# Reshaping a minibinder against a Fluviicola glyoxalase

A phenylalanine sits in the middle of this site on a glyoxalase from Fluviicola, its ring offered from a helix with a methionine nearby and mostly polar residues around it. The binder is a helical miniprotein of 94 residues. Every structure and binding outcome here comes from prediction, and none from experiment.

Target sequence: MMRSSLLPEIFFDESVDSSGLELFQNQHLRAILKYQNDYLNLLVLDCCKQMNPNLSNLPQKERNRFIRQTIQNNQALRNQCVGLIVSFLELDQFTWYLNHKTDCNKRILQMVEKRVLKD

Starting binder: NDDDDEEDEREDKGLYKMLDLMAYLAIKMSLKQNGVTGVPEAEIEAFAERLGAEQLKVARARKARGEPVDYQAVHAQLDIELQKFLAEWRAAHQ

Structure prediction before any mutation:
């Protein structure tokens, strides 16, 4: 029994649609993000506090806005967060990731944002 | 060479957005802490944009020297400008 016969054929398609990325997210990314939860929160908040020493004094709405904007605009943080997640992919999953990197990175960072702002 | 220019412009755009937001939040916090009311939102936004643009120039000069953004210095300068604003506001509204 080949592994590919158990998976939707879209995993082997070089073109990406929303169902292929959504499946990759559900099968691999969600578990990794949950596992890395504490490291992601520490990494993001450390970056935000370095940029704004008054972060803890902001009302929650403004603090969340600053955190969101930092994730969206600080390229070094974005790269670190992506690296922290994709480093847990198995080699074949990582190969798929490299072929869909732009869309996958966007999804990873959206998931990081939601996770960090939930806390 | 052209790729380097585009990456620099995107980095600068993101940095400006963060510097503008830092200034905006510092202004709002300072006004609240000092009991200042009645400053139109548009004036707060314009003040933040000016301060952010000034700090972007400083950050670009540091980047040209291979130095990272100095956020402590950014906030120190914002405090100086906010003290000037508060002093002028108090003089105008006593």
């Amino acid at each position: 029994m080949m592994r590919s016969s158990l998976l939707p054929e879209i995993f082997f398609d070089e073109s990406v649609d929303s169902s292929g990325l959504e499946l990759f997210q559900n099968q691999h990314l969600r578990a990794i993000l949950k596992y890395q939860n504490d490291y992601l929160n520490l990494l993001v908040l450390d970056c935000c506090k370095q940029m704004n020493p008054n972060l803890s004094n902001l009302p929650q709405k403004e603090r969340n806005r600053f955190i969101r904007q930092t994730i969206q605009n600080n390229q070094a943080l974005r790269n670190q967060c992506v690296g922290l997640i994709v480093s847990f992919l198995e080699l074949d999953q990582f190969t798929w990731y490299l072929n869909h990197k732009t869309d996958c990175n966007k999804r990873i960072l959206q998931m990081v944002e939601k996770r960090v702002l939930k806390d | 060479n052209d790729d380097d220019d585009e990456e620099d412009e995107r980095e600068d755009k993101g940095l400006y957005k963060m510097l503008d937001l830092m200034a905006y939040l510092a202004i709002k916090m300072s006004l609240k802490q000092n009991g200042v009311t009645g400053v139109p939102e548009a004036e707060i936004e314009a003040f933040a944009e000016r301060l952010g643009a000034e700090q972007l120039k400083v950050a670009r000069a540091r980047k040209a020297r291979g130095e990272p953004v100095d956020y402590q210095a950014v906030h120190a300068q914002l405090d100086i400008e906010l003290q000037k604003f508060l002093a002028e506001w108090r003089a105008a509204h006593q």

Those two target residues are F66 and M51. The binder lays helix 1 across them, using M18, L21, M22 and L25, while Y71 and H75 approach M51 from helix 3. Each mutant is compared with the parent sequence, meaning the best design so far. All mutations are in the binder.

## G14P+L21E+Y24Q

Binder L21 rests against target R65, F66 and Q69, while G14 and Y24 only graze target N73 and R65, respectively. Honestly, this mutant looks like a big step backward in the prediction, with no reliable placement on the target. A carboxylate beside F66 and a proline in helix 1 are both plausible culprits, but they cannot be separated here.

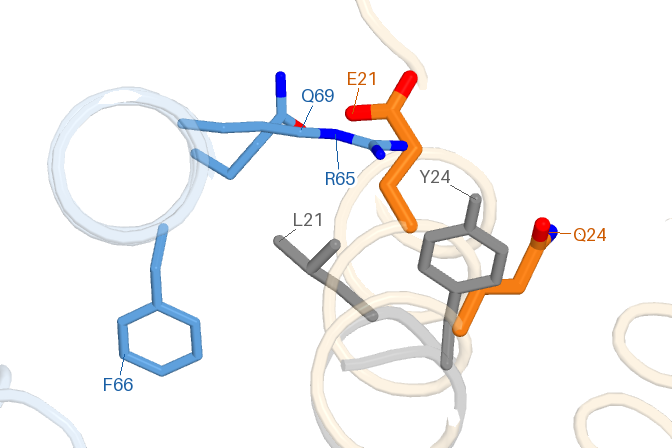
L21E and Y24Q laid onto the parent's pose near R65, F66 and Q69, with old side chains gray, new ones orange and target residues blue. The close-ups each come from a single predicted structure, whose polar contacts are dashed; the description keeps to bonds found in a majority of the models.

## L21V

This shortens the same leucine, which spans target R65, F66 and Q69. The prediction places it far below the parent sequence. Valine keeps F66 and Q69 but loses R65, while binder M22 loses target M51 and binder L25 loses target L58. Leucine's reach seems to help seat the whole helix.

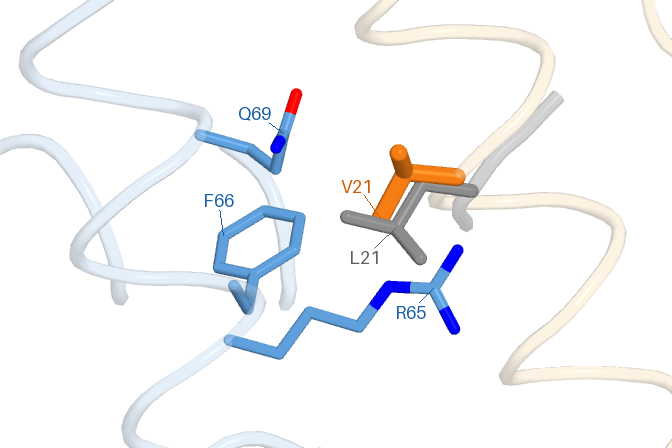
L21V beside target R65, F66 and Q69.

## G14F+L21F+Y71F

Phenylalanines replace G14 near target N73, L21 against the F66 patch, and Y71 against target M51. This binder is predicted to underperform the parent sequence badly and finds no dependable pose. Crowding on helix 1 could be responsible, as could the missing tyrosine hydroxyl.

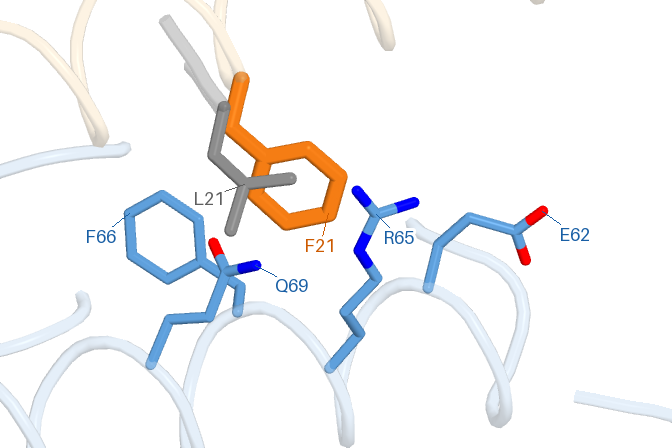
L21F with target E62, R65, F66 and Q69.

## M18A+Y71N

Binder M18 reaches widely, touching target M51, F66, Q69, T70 and N73, and Y71 covers M51 from helix 3. Relative to the parent sequence, the pair greatly weakens the predicted association, leaving the docking uncertain. Both mutations remove nonpolar surface around M51, which probably leaves too little to bury it.

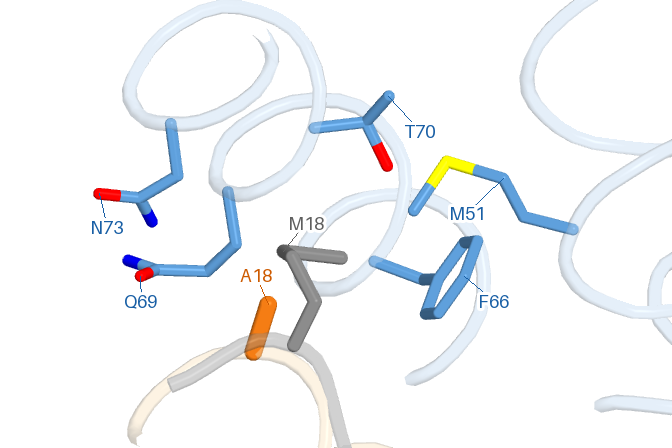
M18A laid onto the parent's pose among target M51, F66, Q69, T70 and N73.

## M18A+L25E+H75K

Alongside M18 and its broad contacts, this changes L25, which lies against target L58, E62 and F66, and H75, which hydrogen bonds to the M51 backbone and touches N52 and P53. The modelled mutant looks like a large step backward, with no convincing complex. Glutamate at 25 would bring negative charge toward target E62, though the other mutations may cost just as much.

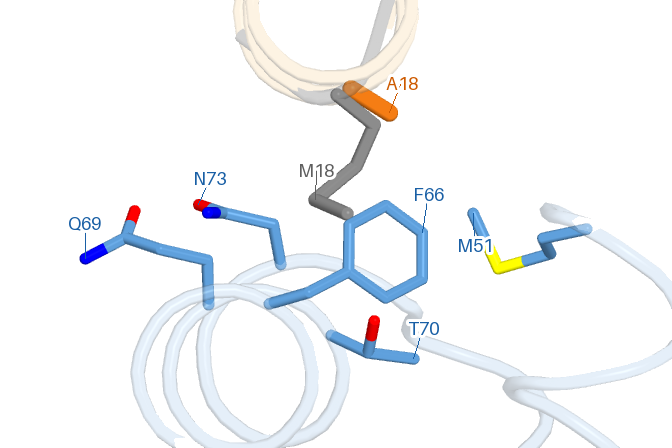
M18A on the parent's pose, with target M51, F66, Q69, T70 and N73.

## M29Q+K57P+Y71W

Binder M29 touches target N57 and Y71 touches M51, while K57, in helix 2, has no lasting contact. The mutant comes out below the parent sequence in the prediction. W71 reaches Q50 as well as M51, but Q29 only brushes N54, N57 and L58. Binder M22 loses both M51 and F66, and H75 loses N52. The larger ring or the helical proline may shift the binder.

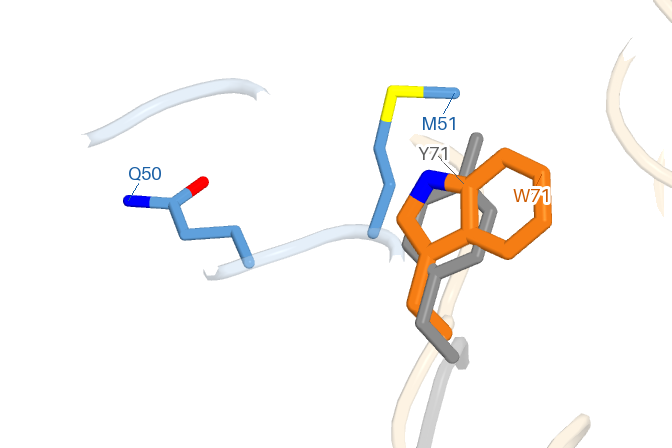
Y71W next to target Q50 and M51.

## K17E+L21V+L25Q

Binder K17 leans on target N73, and L21 and L25 flank F66. This binder is expected to fall far short of the parent sequence, and its position on the target is unresolved. L21V is already costly alone, so we learn little about the charge reversal at 17 or the polar residue at 25.

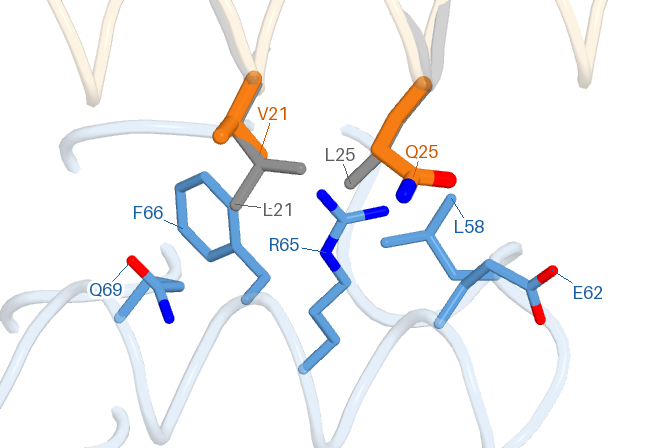
L25Q and L21V laid onto the parent's pose near target L58, E62, R65, F66 and Q69.

## M18S+Y71D

Here both M18 and Y71, which share target M51, become small and polar. The predicted association is much weaker than for the parent sequence, with no trustworthy pose. As with M18A+Y71N, the likely problem is lost nonpolar cover, and an aspartate would be costly to bury against methionine.

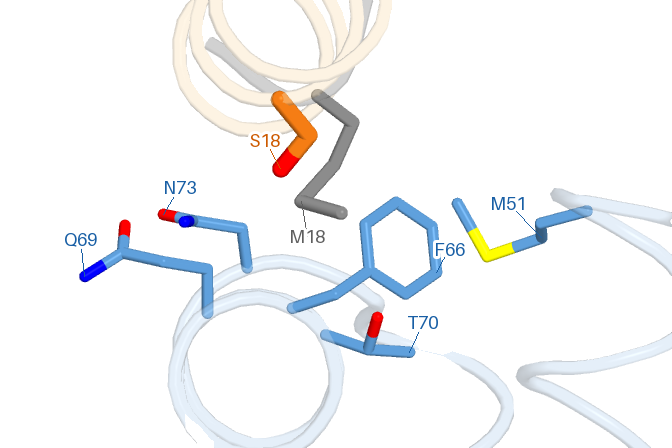
M18S on the parent's pose, facing target M51, F66, Q69, T70 and N73.

## Y71W

Now the tyrosine against target M51 changes alone. In the prediction, the mutant looks like a step backward. Tryptophan still meets M51, and binder R10 now lies close to target R78, putting like charges together. The indole may nudge the binder into a less comfortable position. It could also account for the decline of M29Q+K57P+Y71W.

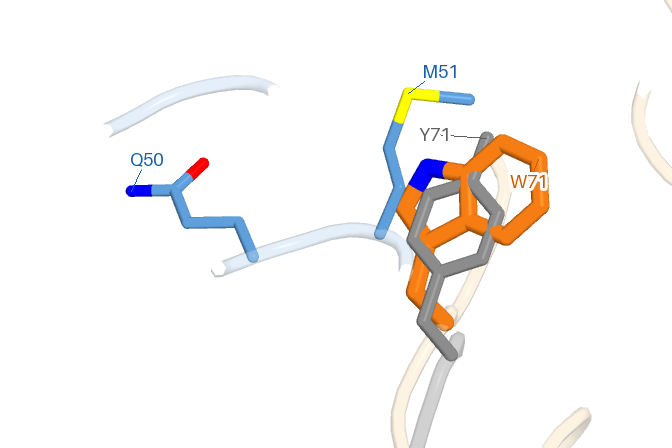
Y71W with target Q50 and M51.

## M22I

Binder M22 sits between target M51 and F66. The prediction places M22I above the parent sequence, so it is carried forward. Isoleucine touches the same two residues, and the contacts alone do not explain the gain. A stiffer, branched side chain may fill that space with less freedom to lose on binding.

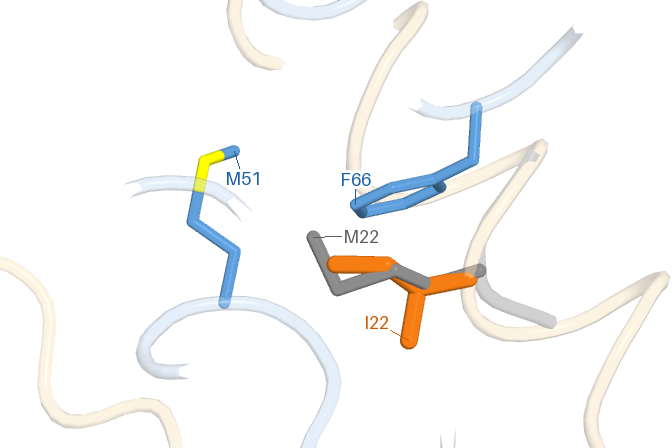
M22I between target M51 and F66.

## R10Y+Y71L

Binder R10 makes only glancing contact with target Q75, while Y71 lies on M51. This binder is predicted to do far worse than the parent sequence. Y10 just skims target R78, and L71 retains M51. Simply touching the methionine may be insufficient without a ring, although R10Y could share the blame.

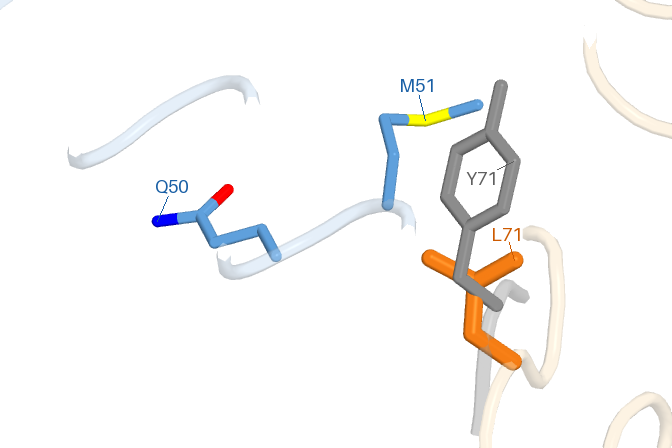
Y71L beside target Q50 and M51.

## I22V

This trims one carbon from the isoleucine bridging target M51 and F66. Relative to the parent sequence, it weakens the predicted association. Valine holds F66 but no longer reaches M51. Branching alone is therefore not enough, and the side chain apparently needs the length to meet both.

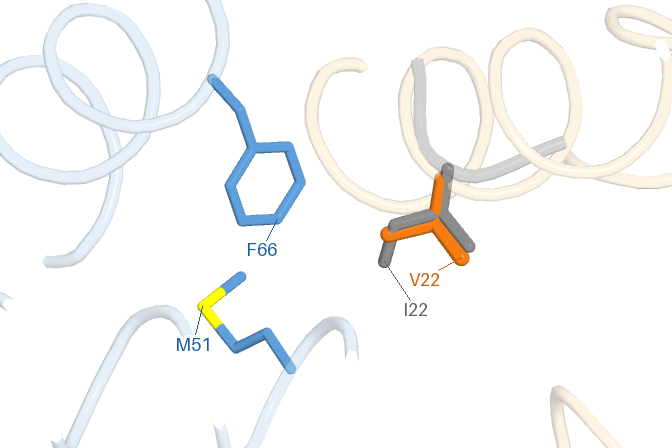
I22V with target M51 and F66.

## Y71V

Valine replaces the tyrosine covering target M51. Honestly, the modelled result looks like a major step backward. V71 still touches M51, but binder M18 no longer does. With the tryptophan and leucine results, this suggests that tyrosine's particular size and shape help organize the packing around that methionine.

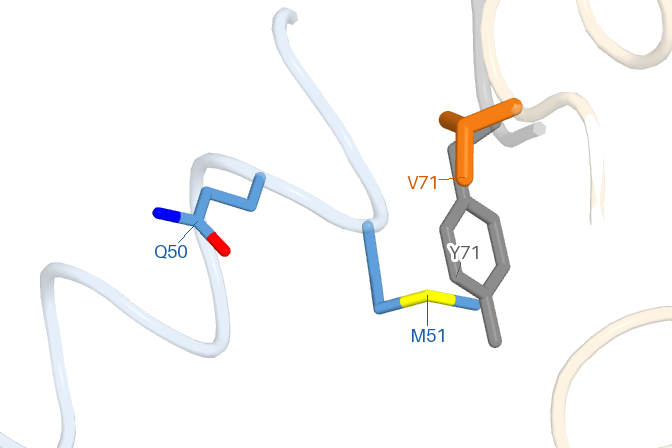
Y71V near target Q50 and M51.

## G14R+A26N

Binder G14 hardly reaches target N73, and A26 has no persistent partner. The computed result puts this mutant above the parent sequence, and both mutations are kept. R14 lies against N73, and N26 hydrogen bonds to N52 and N54 in the target loop, although binder M29 gives up contact with N57 and L58. An amide suits those asparagines because it can both donate and accept hydrogen bonds, and arginine favors a helix more than glycine does. Either mutation, or both, could supply the gain.

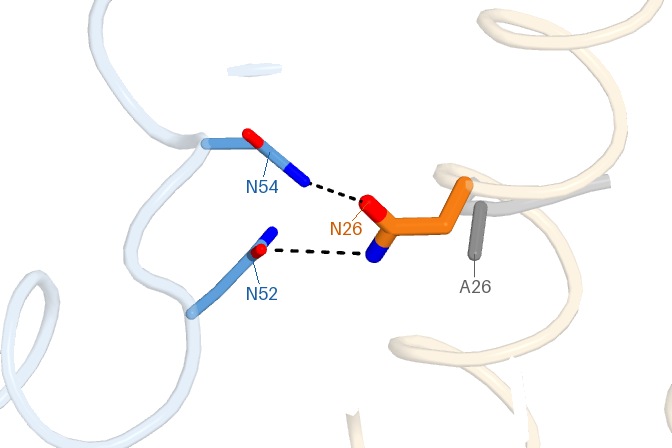
A26N beside target N52 and N54.

## R14M+M18R+Y71W

These replace R14 against target N73, M18 among M51, F66, Q69, T70 and N73, and Y71 on M51. The binder is predicted to underperform the parent sequence by a wide margin, without a credible pose. Arginine at 18 would push a charge into the nonpolar center, a likely penalty on top of a tryptophan that was unfavorable alone.

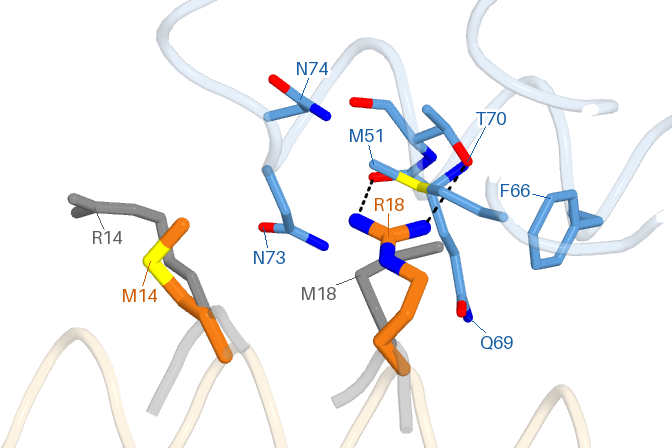
M18R and R14M with target M51, F66, Q69, T70, N73 and N74.

## M29L+K32R+H75N

In the current parent, M29 touches target N54, K32 has no regular partner, and H75 hydrogen bonds to the M51 backbone while touching N52 and P53. Together these mutations strengthen the predicted association, and all three go forward. L29 meets N54, N57 and L58. R32 lies against P59 and forms a salt bridge with E62. N75 preserves the backbone hydrogen bond and the P53 contact, though not N52. Fuller coverage of the loop and the new charge pair are reasonable explanations, but no mutation is tested alone.

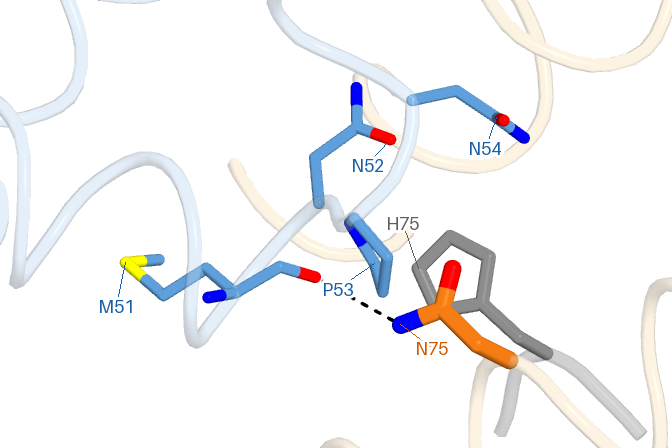
H75N near target M51, N52, P53 and N54.

## L29V+R32F

Binder L29 covers target N54, N57 and L58, and R32 engages P59 and E62. The prediction makes this mutant look like a large step backward. V29 retains only a faint contact with L58, and F32 finds no consistent partner. Losing reach and charge together appears to release this end of helix 1, which supports the value of the pair without dividing the credit.

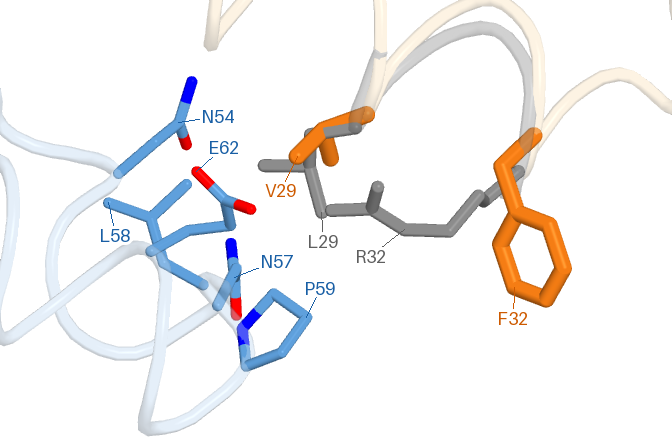
L29V and R32F with target N54, N57, L58, P59 and E62.

## R14W+Y24L+N26S

Binder R14 lies against target N73, Y24 grazes R65, and N26 hydrogen bonds to N52 and N54. The mutant is computed to fall far below the parent sequence, with no settled docking. Serine may be too short to bridge the asparagines, and tryptophan may fit poorly on the polar surface around N73. The effect of Y24L is unknown.

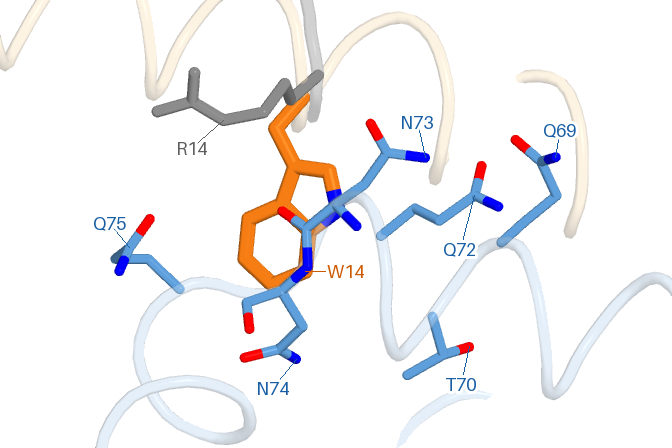
R14W laid onto the parent's pose near target Q69, T70, Q72, N73, N74 and Q75.

## The final design

The best design carries G14R+M22I+A26N+M29L+K32R+H75N. It is predicted to bind far better than the start, and its interface is modelled with confidence.

Final binder: NDDDDEEDEREDKRLYKMLDLIAYLNIKLSLRQNGVTGVPEAEIEAFAERLGAEQLKVARARKARGEPVDYQAVNAQLDIELQKFLAEWRAAHQ

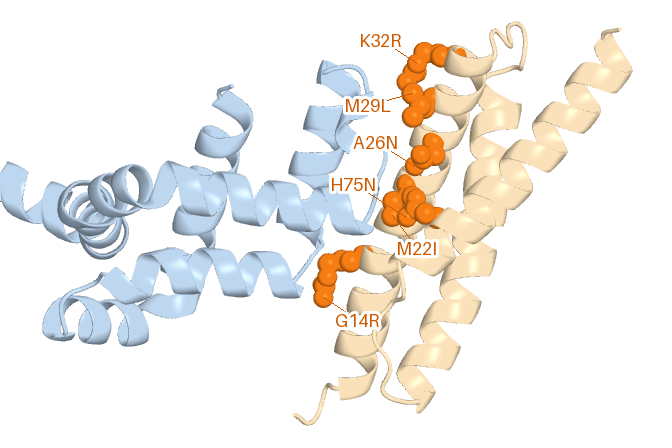
The final complex, with the target pale blue, the binder pale orange and side chains that differ from the start as orange spheres.

## What this target wants

The predictions favor a closely fitted nonpolar center over target M51 and F66, built from binder M18, L21, I22 and L25, with Y71 covering M51 from helix 3. Single mutations give the firmest guidance: leucine over valine at 21, isoleucine over methionine or valine at 22, and tyrosine over tryptophan or valine at 71. The case for M18 and L25 rests on their contacts and on combined mutants.

Around that center, the favored residues match a more polar surface, though all arrived in groups. They are arginine at 14 against target N73, asparagine at 26 for N52 and N54, leucine at 29 reaching L58 and its neighbors, arginine at 32 pairing with E62, and asparagine at 75 for the M51 backbone.

The predictions argue against shortening the central side chains, placing charged or small polar residues among them, or assuming that a bigger ring will fit better.